# Fitting a minibinder to a mixed polar and aromatic site on an archaeal ATPase

The target, an archaeal AAA+ ATPase domain-containing protein, posed a problem of mixed chemistry. Its site put aromatic and aliphatic side chains beside acids, bases and exposed loop backbone. A binder would have to cover the greasy patches while finding partners for any polar groups it shut away from water.

Target sequence: MKIDRIKDIEFFNREKEKEQIVNILKFNPRLITFIYGPINSGKTSLIMNLIEDLPDDYVAFYVNLRGKFISDYNDFVQSLFEVDRESKNKKRKISEFTKGFLSSAGRYYGIPIAENLLEGVFKDNEPKNVFEYITEVMNEVKKNKKQPILIIDELQVIGDLKIDDYLIYKIFNFFIRLTKELHLCHVFALSSDSLFIEKVYGEAMLQERCKYLLVDEFDKQTTKEFLGKYGITESEGEVVWNHAGGKPGHLIEIISAKETGKGIESVAKETIENEKNTLLFMLAKNREKKGEIMKIFKKFKHEYEIKFDEDVNFEILKFLIKKNILFIDAIKKSIKTQSKTELISIREILKEMS

Starting binder, 90 residues: SRRERFYRFFNRNAGRILRRLEYYGRYNSDFPIEYHALRFLARQMEKYYRNEDFLEILYERLYYIYRLLRRYGLREDAAIVRAMMRRIAQ

Folding the sequences together gives this model.
Amino acid sequence: MKIDRIKDIEFFNREKEKEQIVNILKFNPRLITFIYGPINSGKTSLIMNLIEDLPDDYVAFYVNLRGKFISDYNDFVQSLFEVDRESKNKKRKISEFTKGFLSSAGRYYGIPIAENLLEGVFKDNEPKNVFEYITEVMNEVKKNKKQPILIIDELQVIGDLKIDDYLIYKIFNFFIRLTKELHLCHVFALSSDSLFIEKVYGEAMLQERCKYLLVDEFDKQTTKEFLGKYGITESEGEVVWNHAGGKPGHLIEIISAKETGKGIESVAKETIENEKNTLLFMLAKNREKKGEIMKIFKKFKHEYEIKFDEDVNFEILKFLIKKNILFIDAIKKSIKTQSKTELISIREILKEMS
Amino acid sequence: SRRERFYRFFNRNAGRILRRLEYYGRYNSDFPIEYHALRFLARQMEKYYRNEDFLEILYERLYYIYRLLRRYGLREDAAIVRAMMRRIAQ
Repeated sequence: MKIDRIKDIEFFNREKEKEQIVNILKFNPRLITFIYGPINSGKTSLIMNLIEDLPDDYVAFYVNLRGKFISDYNDFVQSLFEVDRESKNKKRKISEFTKGFLSSAGRYYGIPIAENLLEGVFKDNEPKNVFEYITEVMNEVKKNKKQPILIIDELQVIGDLKIDDYLIYKIFNFFIRLTKELHLCHVFALSSDSLFIEKVYGEAMLQERCKYLLVDEFDKQTTKEFLGKYGITESEGEVVWNHAGGKPGHLIEIISAKETGKGIESVAKETIENEKNTLLFMLAKNREKKGEIMKIFKKFKHEYEIKFDEDVNFEILKFLIKKNILFIDAIKKSIKTQSKTELISIREILKEMS
Repeated sequence: SRRERFYRFFNRNAGRILRRLEYYGRYNSDFPIEYHALRFLARQMEKYYRNEDFLEILYERLYYIYRLLRRYGLREDAAIVRAMMRRIAQ
């Protein structure tokens, strides 16, 4: 059986962001690059599209921590690695195993590890054994005349693990070793958690060791160009922009809904109504916070982006960021809504409650 | 128990879903991302199928897979994933 139906929505735009990443990759590894931005802004799609186009003298190792359950050290180790079960009865050195997989692909989902090598990385439940294995793999990649790249998607998940209270800092030290100290491996860390990026930006051990790349939603022109490729008219695109904005994840859902015969205006308005109802439900469930939440919402009545200052109740701000309603940009020292959809919904609630 | 019934249902059907995600990886990079995520959780099922925090994470992952399968017109596979989700939510 062939697939019943497939719609291929291709990666679109991001030439500026791609150029910035390519420029980093042209030089020896020196800095940890944090790629940050609102949820569903296309950070993962950007990096995945870029690694598909990499020259064959680069090797990318992609680890995605989103949605992984990590309760003990074994789970943590397995979250980083892709175990080669076909080598179950073979005893191979790291160098022999690495040479073996380098000939087959330029990108890997997880860091490959032969099953016989797992005992070494589990030894004494010490994270340094994991770091030593990865370092040796990356050294072998370099010996085979390729430039290794390590990509950790949703890095903030490590900071929430209870298996080692300081694991995230051990990871930061490891990233510094791979980049600044050894110039061995490019390191990209992706996160949609703007509170995590705020902590990273203020972290003393990371000063002068990081670069920050924002992946924001599309602007109006880019949004209309994207939609136009899929048969959405100029006037329909204006309606989409005014209701959903330029968040690529929302735009993909609208394109998919059009394929089912739904009217674009109806879908765009439904998006706002659903978000508004979500916000109203959140307010109803958190009555003790409602007054303070509304104070913050009022700051967005006429502004898209506000300064972070003393007058903002930080505990309420953190709550709203954790709910994916607001976004803090630590580099710009600003607060904005997570997307245009949230902004519109907030403003409609302000009108109804005044 | 309802968790053991879900565990058996998942194990009967997960292989099919994993093969579909792997097979269609050429069409969109979301397929291999979801393949590796589900495979990680599937290998943990025997250890954690009674753990409510694990099941919540698995439910969220299945939701994204359901959306992906529907978007690409893989309706029979999407129905299986929805059945998994419903059994977790019971």

All structures and binding calls here came from prediction rather than experiment. Each candidate was made by changing the incumbent, the best binder so far, and was compared with it.

## 1. Q44M

The calculation disfavored Q44M, in the binder's second helix. Q44 had hydrogen-bonded to target D75 and the backbone of target F69, whereas methionine only grazed target D75 and Q78. Methionine has similar reach but no amide, so the loss of those bonds probably explained the result.

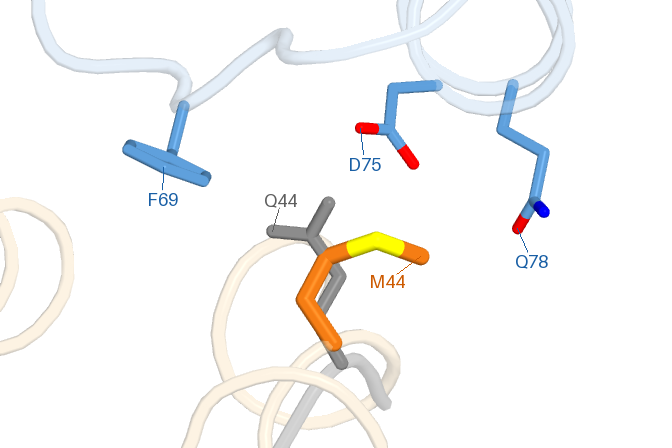
Q44M near target F69, D75 and Q78, with the old side chain gray, the new one orange and target residues blue. Throughout, dashed lines are the polar contacts of just the one model drawn; the text goes by what most predictions agree on, which may be fewer bonds.

## 2. Y48N

Y48N, one turn further along, was strongly disfavored. The tyrosine had lain against target F69, S71 and D75 and hydrogen-bonded to D75. Asparagine kept only the F69 contact, apparently being too short to replace either the ring's surface or its hydroxyl. New contacts elsewhere, including binder F31 with target I6, did not compensate.

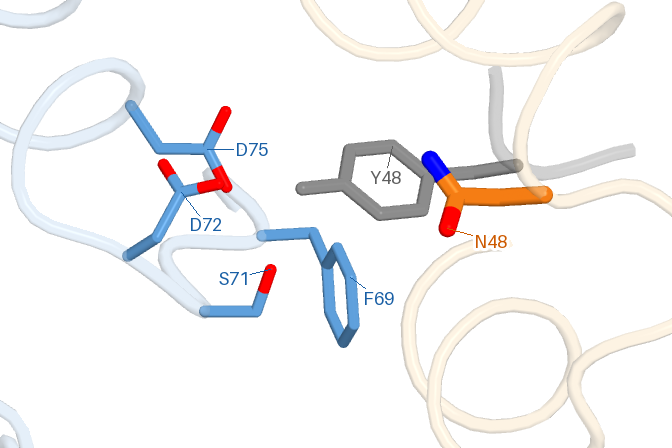
Y48N with target F69, S71, D72 and D75.

## 3. F54L

In the binder's third helix, F54L was heavily disfavored. Both side chains contacted target F69, so the contacts alone did not explain the drop. A flat aromatic ring may have fitted against F69, or supported the binder's own helices, better than branched leucine.

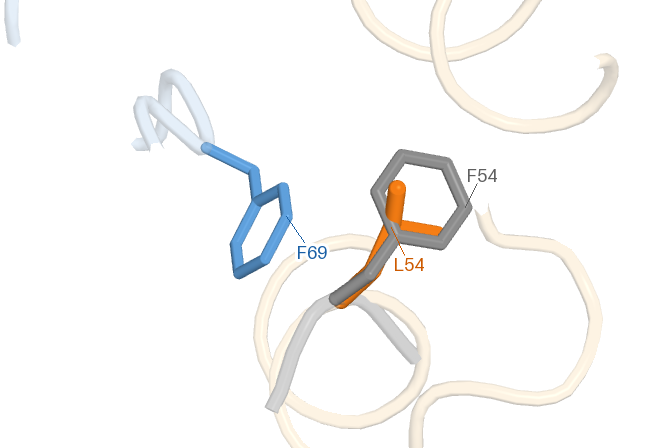
F54L beside target F69.

## 4. R61Y

The calculation went against R61Y, also in the third helix. R61 had hydrogen-bonded to the backbone of target R66, despite lying near its positive charge. Tyrosine made no lasting target contact, although binder I33 gained one with target N64. The backbone bond seemed to be worth more than relief from repulsion.

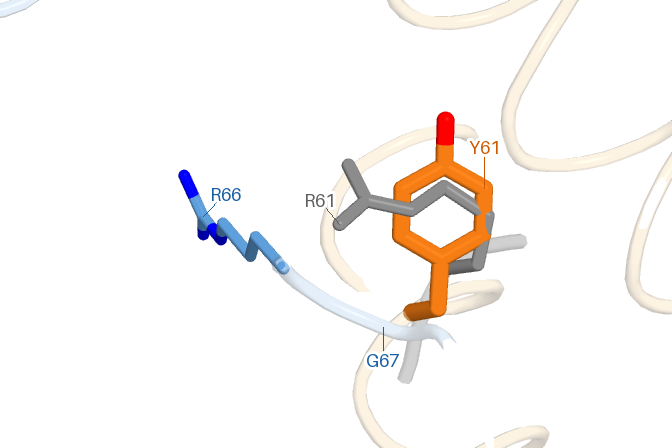
R61Y near target R66 and G67.

## 5. R39W and K47Q

Together, R39W and K47Q were strongly disfavored. Binder R39 had formed a salt bridge with target E82, and binder K47 with target D72. Neither neutral replacement kept a steady hold on the target. This candidate could not separate the cost of either lost bridge from that of adding a bulky tryptophan.

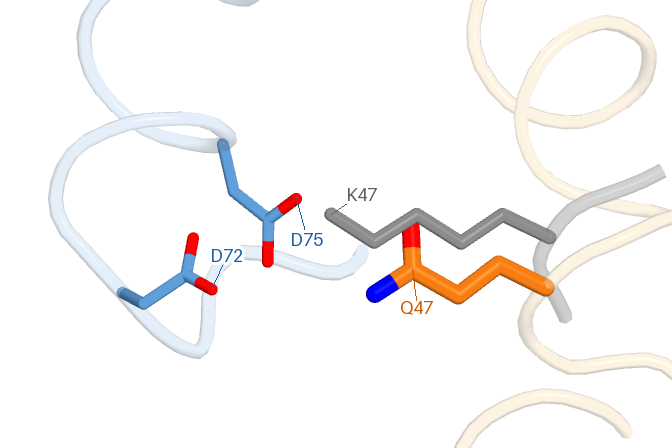
K47Q with target D72 and D75.

## 6. R39E

R39E was neither favored nor disfavored, and the incumbent stayed. Charge reversal removed the bridge to target E82, while binder R43 gained a hydrogen bond to target Q78. The bridge thus appeared dispensable or replaceable. That pointed to K47Q, the tryptophan or the combination as the previous candidate's problem.

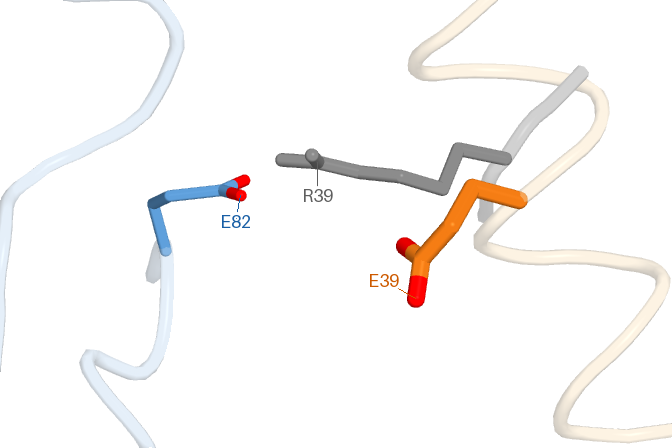
R39E beside target E82.

## 7. R20Y and Y72L

Pairing R20Y with Y72L left the calculation indifferent. In the binder's first helix, R20 had only brushed target M1, and tyrosine made no consistent contact. In the third, leucine retained Y72's contact with target I6 but lost target K7. A smaller hydrophobic group seemed adequate here, and neither change was kept.

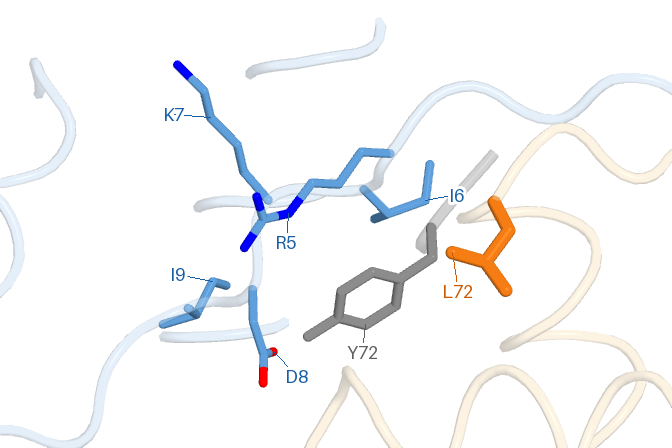
Y72L beside the target stretch from R5 to I9.

## 8. N28F

N28F, in a binder loop, came out about level with the incumbent. Asparagine had made no stable target contact, while phenylalanine settled against target I6. The hydrophobic pairing was chemically reasonable but brought no predicted gain, and it was not retained.

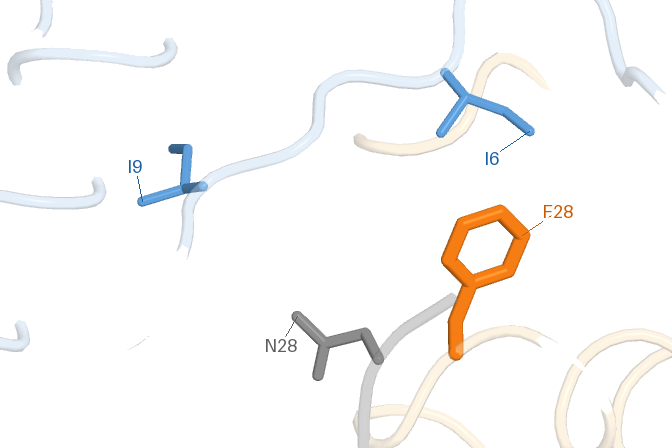
N28F near target I6 and I9.

## 9. Y27F and F40Y

The calculation showed no preference for Y27F with F40Y, so the incumbent stood. At binder position 27, contact with target I6 gave way to a glancing one with I3. At position 40, the ring stayed against target K68, Q78 and S79, and the new hydroxyl added hydrogen bonds to the backbone of target F69 and D75. A gain may have offset a loss, or neither change mattered much.

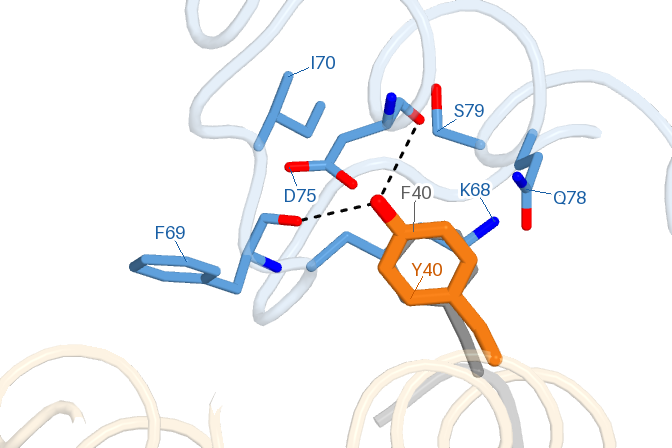
F40Y among target K68, F69, I70, D75, Q78 and S79.

## 10. Q44Y and Y48N

Q44Y with Y48N was sharply disfavored. Both original residues had hydrogen-bonded to target D75 and engaged target F69. The candidate could not be placed reliably on the target, leaving its contacts unknown. Since Y48N alone had been very costly, the effect of Q44Y remained unclear, beyond providing no rescue.

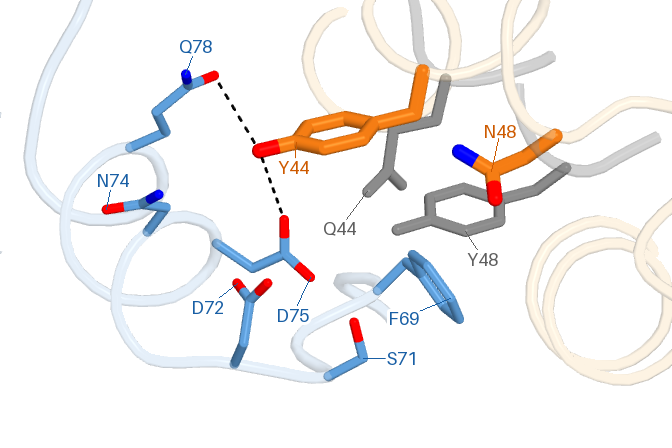
Q44Y and Y48N near target F69, S71, D72, N74, D75 and Q78.

## 11. N51L

The calculation strongly disfavored N51L, in the loop between the binder's second and third helices. Asparagine had made only marginal contact with target F69, yet the leucine variant had no dependable modelled binding position. So slight a contact did not explain this. Asparagine often stabilizes turns, and may have helped to position binder Y48 and F54.

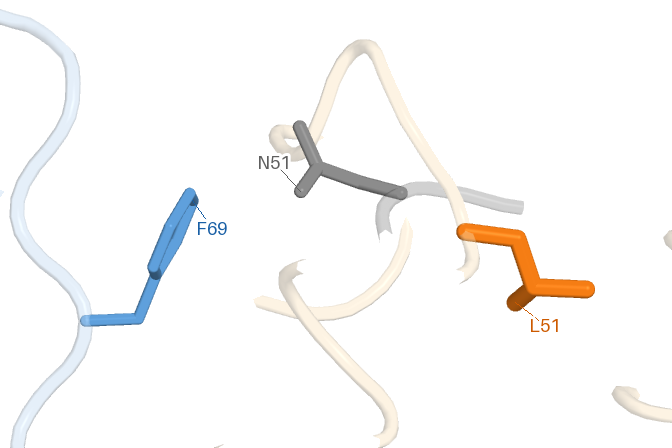
N51L near target F69, with the variant laid onto the earlier design's pose.

## 12. R67Y and Y72L

R67Y with Y72L was no more or less favored than the incumbent, which remained. Tyrosine at binder position 67 lost the salt bridge to target E253 and found no other partner, while L72 again contacted target I6. The bridge appeared to contribute little, as is common for ion pairs that compete with water.

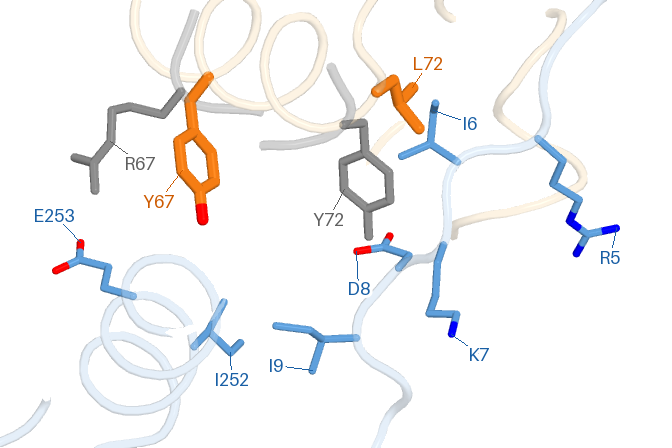
Y72L and R67Y with target R5 to I9, I252 and E253.

## 13. L41H

The calculation favored L41H, in the binder's second helix. Leucine had only skimmed target G67 and F69. Histidine hydrogen-bonded to the G67 backbone and rested against target K68. Its compact polar ring probably suited this loop because it offered both a contact surface and a partner for exposed backbone. This candidate became the incumbent.

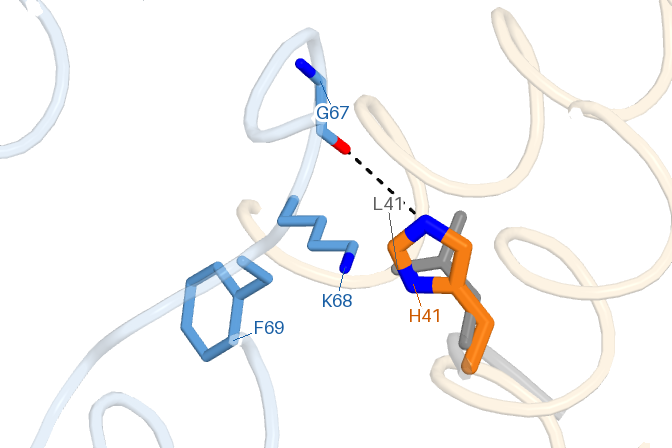
L41H beside target G67, K68 and F69.

## 14. S29Y and Y64R

Added to the H41 incumbent, S29Y and Y64R were favored, and both were kept. Binder S29 had contacted target M48. Tyrosine retained that contact, extended over target S45 and hydrogen-bonded to its side chain and backbone. Binder R64 lay against target R66, as Y64 had, but brought a like charge close. The tyrosine's added contacts offered the more obvious explanation, although neither change was tested alone.

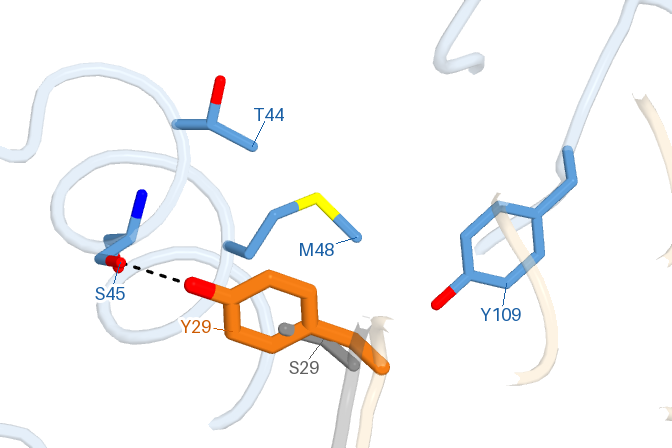
S29Y with target T44, S45, M48 and Y109.

## The resulting design

The best design carried S29Y, L41H and Y64R. It was favored over the starting binder, and its interface was predicted with confidence.

Final binder: SRRERFYRFFNRNAGRILRRLEYYGRYNYDFPIEYHALRFHARQMEKYYRNEDFLEILYERLYRIYRLLRRYGLREDAAIVRAMMRRIAQ

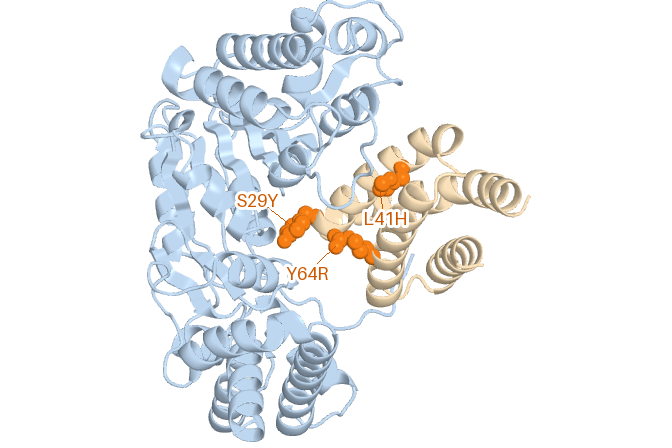
The whole final complex, with the target pale blue, the binder pale orange and side chains that differ from the start as orange spheres.

## What this target asks of a binder

The predictions favored a close fit around the target's R66 to F69 loop and nearby D75. They preferred aromatic rings at binder positions 48 and 54, with Y48 also bonding to D75. Polar side chains that reached the loop's backbone were favored too: H41 for G67, Q44 for F69 and R61 for R66.

Further out, the predictions supported Y29 against target S45 and M48, though only in company with R64. Binder F40 lay against target K68, Q78 and S79, and tyrosine was tolerated there alongside Y27F. Binder P32, I33 and H36 covered target Y62 and Y109 but were never varied. The salt bridges from binder R39 and R67 looked expendable, whereas K47's bridge to target D72 seemed prudent to keep. Extra contact near target I6 brought no computed benefit.

The calculation argued against shrinking the rings at binder positions 48 and 54, giving up the hydrogen bonds of Q44 or R61, and replacing loop residue N51 with leucine.